# Antibody Fv variants against bacterial 8-oxo-dGTP diphosphatase

Target, 8-oxo-dGTP diphosphatase: MKHRAQAIVAVHLILRRDDDVLLGLRVNTGWSDGCWHLPAGHLEAGESPLKALVRESAEELGLTVDPAHAELVHLLHYHEAPPRLNLFFQVRQWSGSPVNAEPNKCADLHWFSLRKLPTPLVGYAGAALARLREGTPYSEWAEAGSAAR

Starting Fv, numbered sequentially along each chain: VH: QVQLVESGGGVVRPGRSLRLSCAASGFTFSDSLMNWVRQAPGKGLEWVAYITPNPDIKYYRDSVKGRFTISRDDSKNTLYLQMNSLRTEDTAVYYCARLGGPTGGTRRIGRPLDVWGLGTTVTVSS VL: DIVMTQSPLSLSVTPGEPASISCRSSQSLLNWEEYNSLDWYLQKPGHSPQLLIYLASRRASGVPDRFSGSGSGTEYTLKISRVEAEDVGVYYCMQRLTTPYTFGQGTKLEIK

Folding the sequences together gives this model.
Amino acid sequence: MKHRAQAIVAVHLILRRDDDVLLGLRVNTGWSDGCWHLPAGHLEAGESPLKALVRESAEELGLTVDPAHAELVHLLHYHEAPPRLNLFFQVRQWSGSPVNAEPNKCADLHWFSLRKLPTPLVGYAGAALARLREGTPYSEWAEAGSAAR
Amino acid sequence: QVQLVESGGGVVRPGRSLRLSCAASGFTFSDSLMNWVRQAPGKGLEWVAYITPNPDIKYYRDSVKGRFTISRDDSKNTLYLQMNSLRTEDTAVYYCARLGGPTGGTRRIGRPLDVWGLGTTVTVSS
Amino acid sequence: DIVMTQSPLSLSVTPGEPASISCRSSQSLLNWEEYNSLDWYLQKPGHSPQLLIYLASRRASGVPDRFSGSGSGTEYTLKISRVEAEDVGVYYCMQRLTTPYTFGQGTKLEIK
């Protein structure tokens, strides 16, 4: 029997306003709570990355995003079991104003300059944002200590 | 060296107030989600409250909500717990604990309660 | 609130023998990122709690490899492959999926 590699696929929204990016403060999620992170979501069954991005933008921020304005700017391979493929889409045009549509899981939404990203920031998201500035389309990430095995 | 030291415990009668402090050193306190956890004599651990790096964002267990106030002063690297209308069931050792802090651009996932203070004792009795 | 139930509540072990502690949650602790938001702590006599295991199975820095965690969803296990005298204390599981964070009742480990 052939065994194909499987990965968890997630889309991330890099919502841009000039030099700024929108981040949310995680609470009550059970993972990296108290860290700033990009709006993000997993693909659902039968869903393309662009469809997932549009859905998550509406669900988390109340925004309408035209898929034609979503640019894939980075793919990050996250070394984990199972591995994760994190897709990062930059969006500079949208309809609506961002609102915190998930206040139980996001304590604050805030615009930060890419030159002054907040701390604490989810590490792989910070790495991907640094690669956006470099124009690098692909990177790999491993958590500290997980490679020690 | 990462360290948390609590103070301000004591013996008080029901209905009175106490203010606990937790002095932090060895890490960037302003980036950390900070917690209070208590332990009644001979009993297990009980989470009380936490405060995020945004000091306006706070969560409490139901039994202390409205009576206790968690706060932080990032310029002094200090966490506080103001305890009002104290009851005998608030008698416990109170620990402050950090939800896993970064050393700059964090690479940690999960962020557990990785650093605990030594505790300060609060006794509420008539 | 998520109820955490440990068993056994007390455990007496001959040095060098294995030990196993169970923790059950009233609902799944699997988060959106597909990690189990379950941690294990040890409180040695006269000391504050110390982290042993996080996200169900990851050892904290400095924790001996004789400690291991497993489980998912609603059922979790802490194992000590060979108990040593320094392992005496009370073991707690804790969920941090959502507030209020909640602990199990504790399991007191003693040496026979």

All structures and binding effects described here are computed predictions, not measurements.

## The VL loops and neighbouring VH contacts

The first candidate changes VL W to A at position 32, Y to F at 35 and L to Y at 97. W32 rests against target A40, G41 and H42. Y35 contacts target W31 and R84 and hydrogen-bonds to E80, while L97 shares a backbone hydrogen bond with target G30. Predicted affinity decreases, so the starting Fv remains the working design. No reliable pose emerges. Losing the tyrosine hydroxyl may contribute, but the three effects cannot be separated.

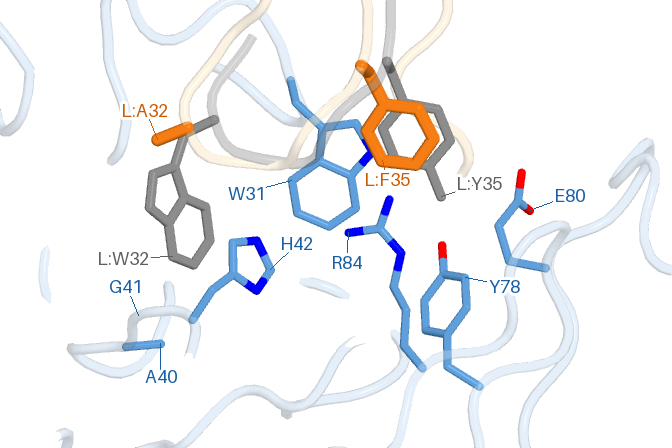
VL W to A at 32 and Y to F at 35 near target W31, H42 and E80, with old side chains gray, new ones orange and target residues blue. These views use one predicted model apiece and draw its polar contacts as dashes; some don't hold up in repeat predictions, and the text doesn't count them.

The next candidate combines VH L to R at position 33, VH I to F at 109 and VL L to R at 97. The original residues respectively contact target D33 and G34, target W31 and E143, and the target G30 backbone. The modelled interface deteriorates, and the changes are dropped. The binding geometry is too uncertain to show why.

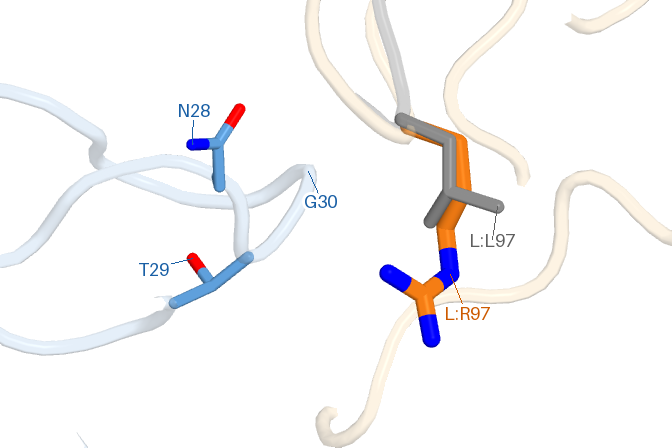
VL L to R at 97, overlaid on the earlier pose beside target N28, T29 and G30.

Changing VL R to N at position 58 replaces an arginine that forms a salt bridge with target E80. Predicted affinity decreases, and arginine stays. The candidate cannot be placed with confidence, but a shorter, neutral asparagine would be unable to preserve the charge pair.

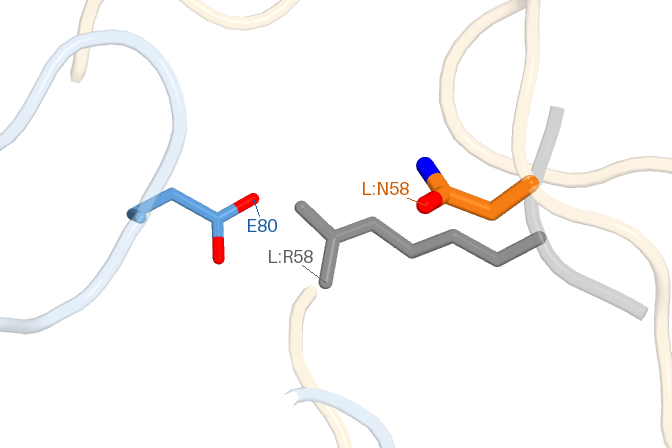
VL R to N at 58 beside target E80.

Another candidate changes VL W to D at position 32, where the indole lies against target A40, G41 and H42. The modelled interface improves, making this the working design. VL D32 forms a salt bridge with target K105 and hydrogen-bonds through its backbone to target H42. A carboxylate within reach of the lysine appears to suit this site better than aromatic bulk.

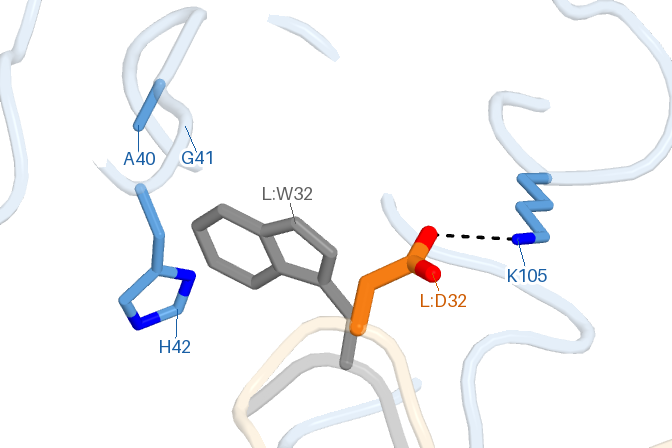
VL W to D at 32 with target A40, G41, H42 and K105.

## VH beside the target loop from V27 to D33

In CDR-H2, VH Y to T at position 50 replaces a ring that only grazes target V27 and N28. Predicted affinity decreases sharply, so tyrosine is kept. No dependable pose results, and such faint contacts do not explain so large a loss. The ring may support the antibody's own loops.

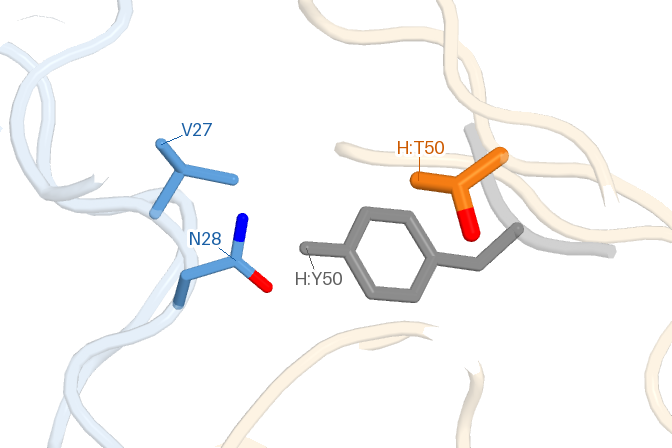
VH Y to T at 50 near target V27 and N28.

In CDR-H3, VH G to D at position 110 adds a side chain where glycine scarcely reaches target W31 and S32. The modelled interface improves markedly, and the change joins the working design. VH D110 lies against target W31 and hydrogen-bonds to the S32 backbone. VH I109 also gains a backbone hydrogen bond to target W31, although VH R111 and VL R96 lose contacts with target S32 and G30, respectively. Aspartate probably anchors CDR-H3 to this loop, since its carboxylate is a good acceptor for a backbone amide.

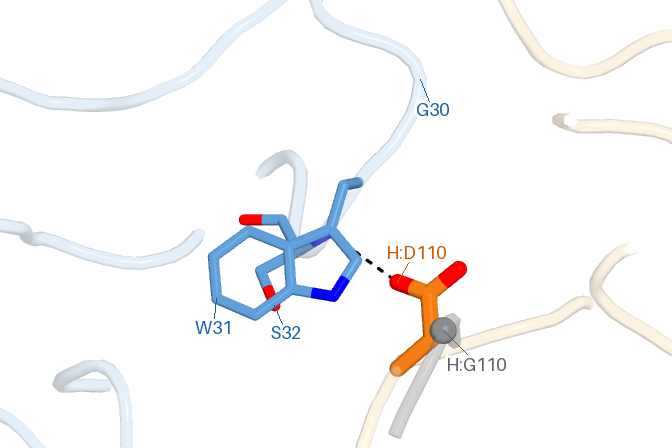
VH G to D at 110 with target G30, W31 and S32.

## Around target E80, R84 and E143

The change of VH R to D at position 108 reverses a charge in marginal contact with target E143. Predicted affinity is essentially unchanged, and the working design stands. The aspartate finds no lasting partner, and VH I109 loses contact with target Y78. Position 108 seems to contribute little here.

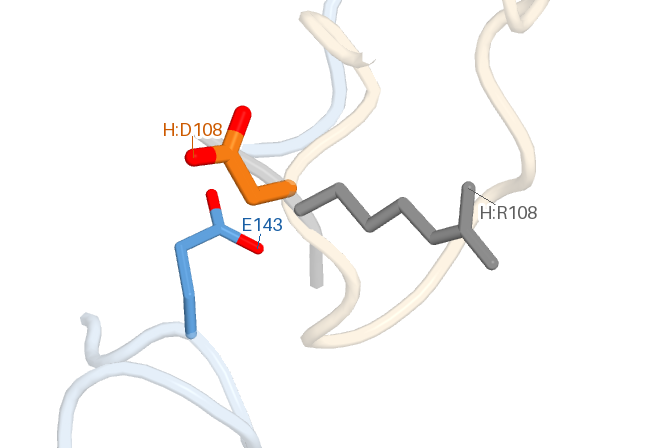
VH R to D at 108 near target E143.

The following candidate combines VH R to D at position 108 with VH N to E at 54 and VL Y to R at 35. Beforehand, VH R108 brushes target E143, and VH N54 brushes target L25 and D108. VL Y35 contacts target W31 and hydrogen-bonds to E80 and R84. Predicted affinity increases, and all three changes are carried forward.

VL R35 stays against target W31 and forms a salt bridge with E80, despite the nearby positive charge of target R84. VH E54 only skims target W36, as VH D108 does target Y78 and A144. The new salt bridge is a plausible source of the gain, but no candidate isolates it.

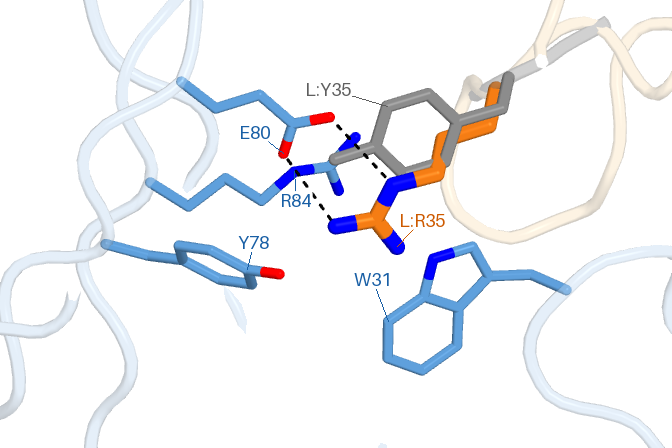
VL Y to R at 35 among target W31, Y78, E80 and R84.

Next come VH I to M at position 109, VL E to L at 33 and VL R to H at 96, made together. I109 contacts target E143 and bonds through its backbone to W31. E33 forms a salt bridge with target R26 and also meets H42 and R84, while R96 lightly touches target G30 and D33. The modelled interface deteriorates, and none is adopted.

VL L33 now lies against target W31 and R84, and VL H96 hydrogen-bonds to the target G30 backbone. However, VH M109 merely grazes target S32, and both the bridge to target R26 and the bond from VH D110 to target S32 disappear. These losses may outweigh the new contacts.

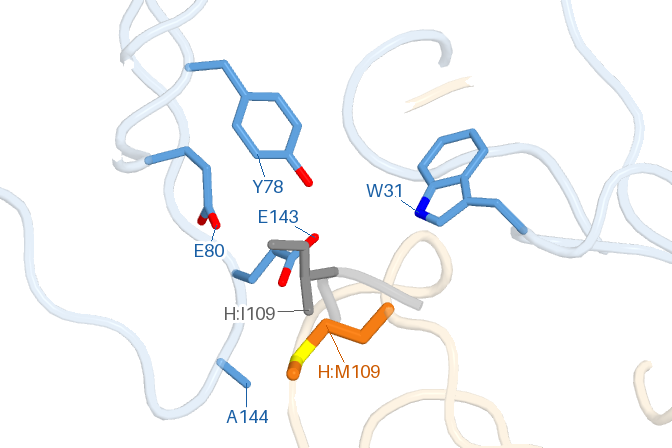
VH I to M at 109 with target W31, Y78 and E143.

## CDR-L1 and the VH periphery

Changing VL E to G at position 34 removes a side chain in slight contact with target I8 and R84. The modelled interface holds about level, and glutamate is retained. Glycine still brushes target R84, and the acid presumably adds little.

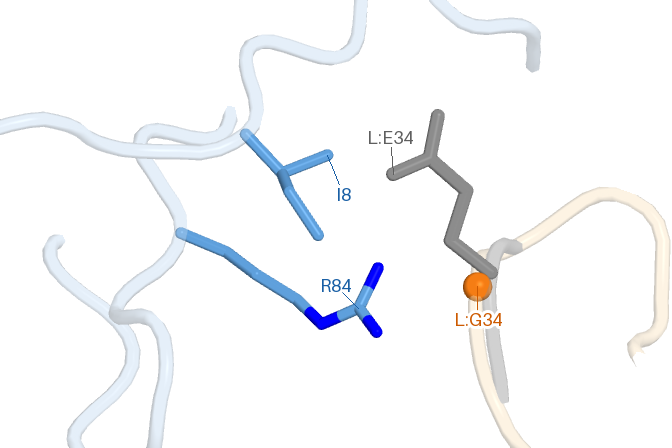
VL E to G at 34 near target I8 and R84.

VH D to S at position 56 alters a residue with no persistent target contact. There is little difference in predicted affinity, so aspartate remains. Serine likewise finds no partner, which probably explains the tolerance.

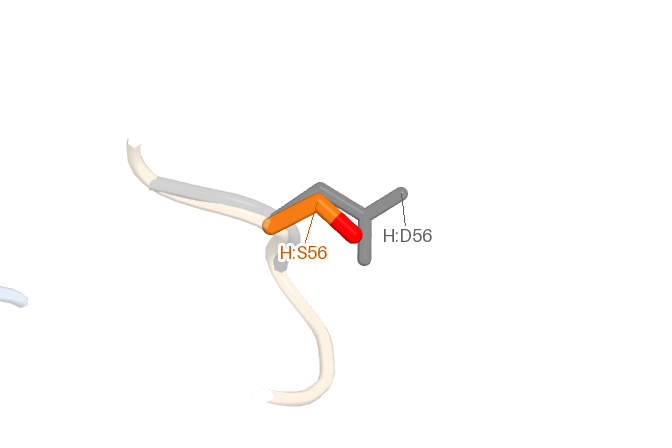
VH D to S at 56, with no target residue close enough to draw.

VH R to S at position 107 shortens a side chain lying along target W141 through A144. Predicted affinity stays about the same, and the working design keeps arginine. Serine makes only glancing contacts with target G123, W141 and G145, suggesting that the arginine's broad contact supplies little net benefit.

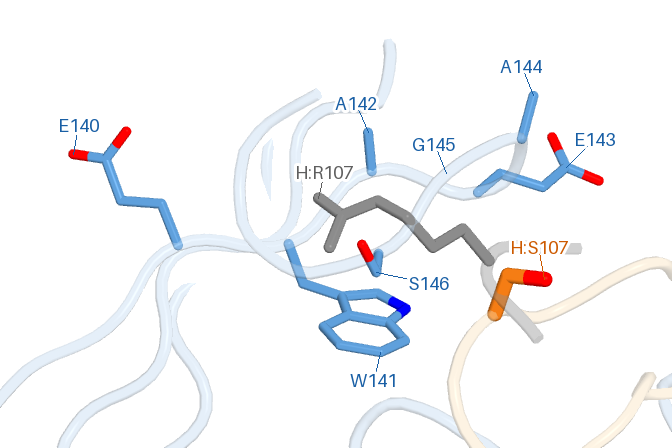
VH R to S at 107 beside target E140 through S146.

A further candidate changes VH Y to N at position 59, VL N to Q at 31 and VL E to F at 34. Y59 rests on target V27, N31 hydrogen-bonds to the target T29 backbone, and E34 grazes target I8 and R84. The modelled interface deteriorates severely, and the candidate is set aside.

VL Q31 contacts target G30 and W31 without the former hydrogen bond, VL F34 settles against target I8 and H42, and VH N59 hardly reaches target N28. The salt bridges to target K105 and R26 are both lost. Larger side chains may displace CDR-L1, although removing the VH ring could also matter.

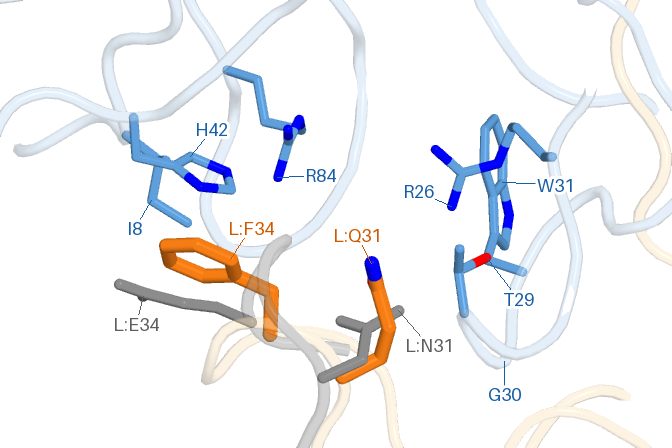
VL N to Q at 31 and E to F at 34 with target I8, R26, T29, G30, W31 and H42.

VH I to Y at position 109 replaces the residue that touches target E143 and bonds through its backbone to target W31. Predicted affinity hardly moves, and isoleucine is kept. Tyrosine reaches target V122, G123 and W141, and its backbone bonds to target S32, apparently trading one set of contacts for a comparable one.

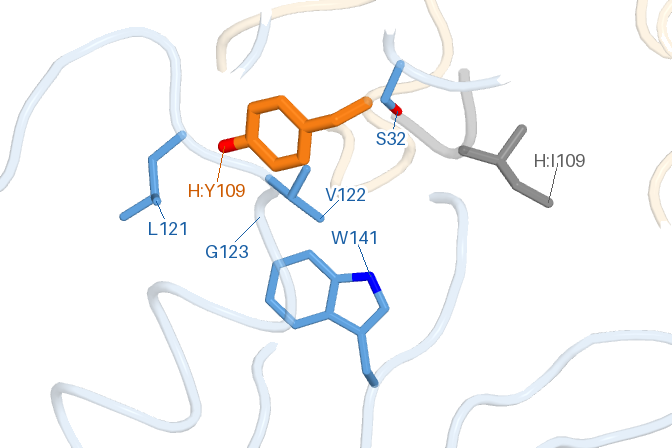
VH I to Y at 109 near target S32, V122, G123 and W141, with the old binder overlaid on the new pose.

## The whole interface

The best design carries VH N to E at 54, R to D at 108 and G to D at 110, with VL W to D at 32 and Y to R at 35. Its interface is confidently modelled, and predicted affinity increases greatly over the start.

Its sequence: VH: QVQLVESGGGVVRPGRSLRLSCAASGFTFSDSLMNWVRQAPGKGLEWVAYITPEPDIKYYRDSVKGRFTISRDDSKNTLYLQMNSLRTEDTAVYYCARLGGPTGGTRDIDRPLDVWGLGTTVTVSS VL: DIVMTQSPLSLSVTPGEPASISCRSSQSLLNDEERNSLDWYLQKPGHSPQLLIYLASRRASGVPDRFSGSGSGTEYTLKISRVEAEDVGVYYCMQRLTTPYTFGQGTKLEIK

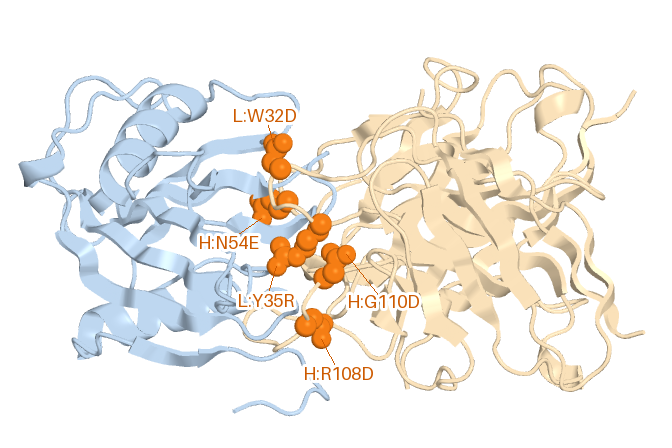
The final complex, with the target pale blue, the binder pale orange and side chains that differ from the start as orange spheres.

The predictions favor a binder that grips the target loop from V27 to D33 with hydrogen bonds, many to its backbone. Aspartate at VH 110 gives the clearest gain, alongside bonds from VL N31, S37, T98, T99 and the L97 backbone. They also favor complementary charges nearby: acids at VL 32 and 33 facing target K105 and R26, and arginines at VL 35 and 58 facing target E80. The evidence for VL 33 and 35 comes only from combined changes.

The models tolerate the single changes tried at VH 56, 107, 108 and 109 and at VL 34. They disfavor trading VH Y50 for a small residue such as threonine, and combinations that add hydrophobic contact in CDR-L1 while sacrificing its salt bridges.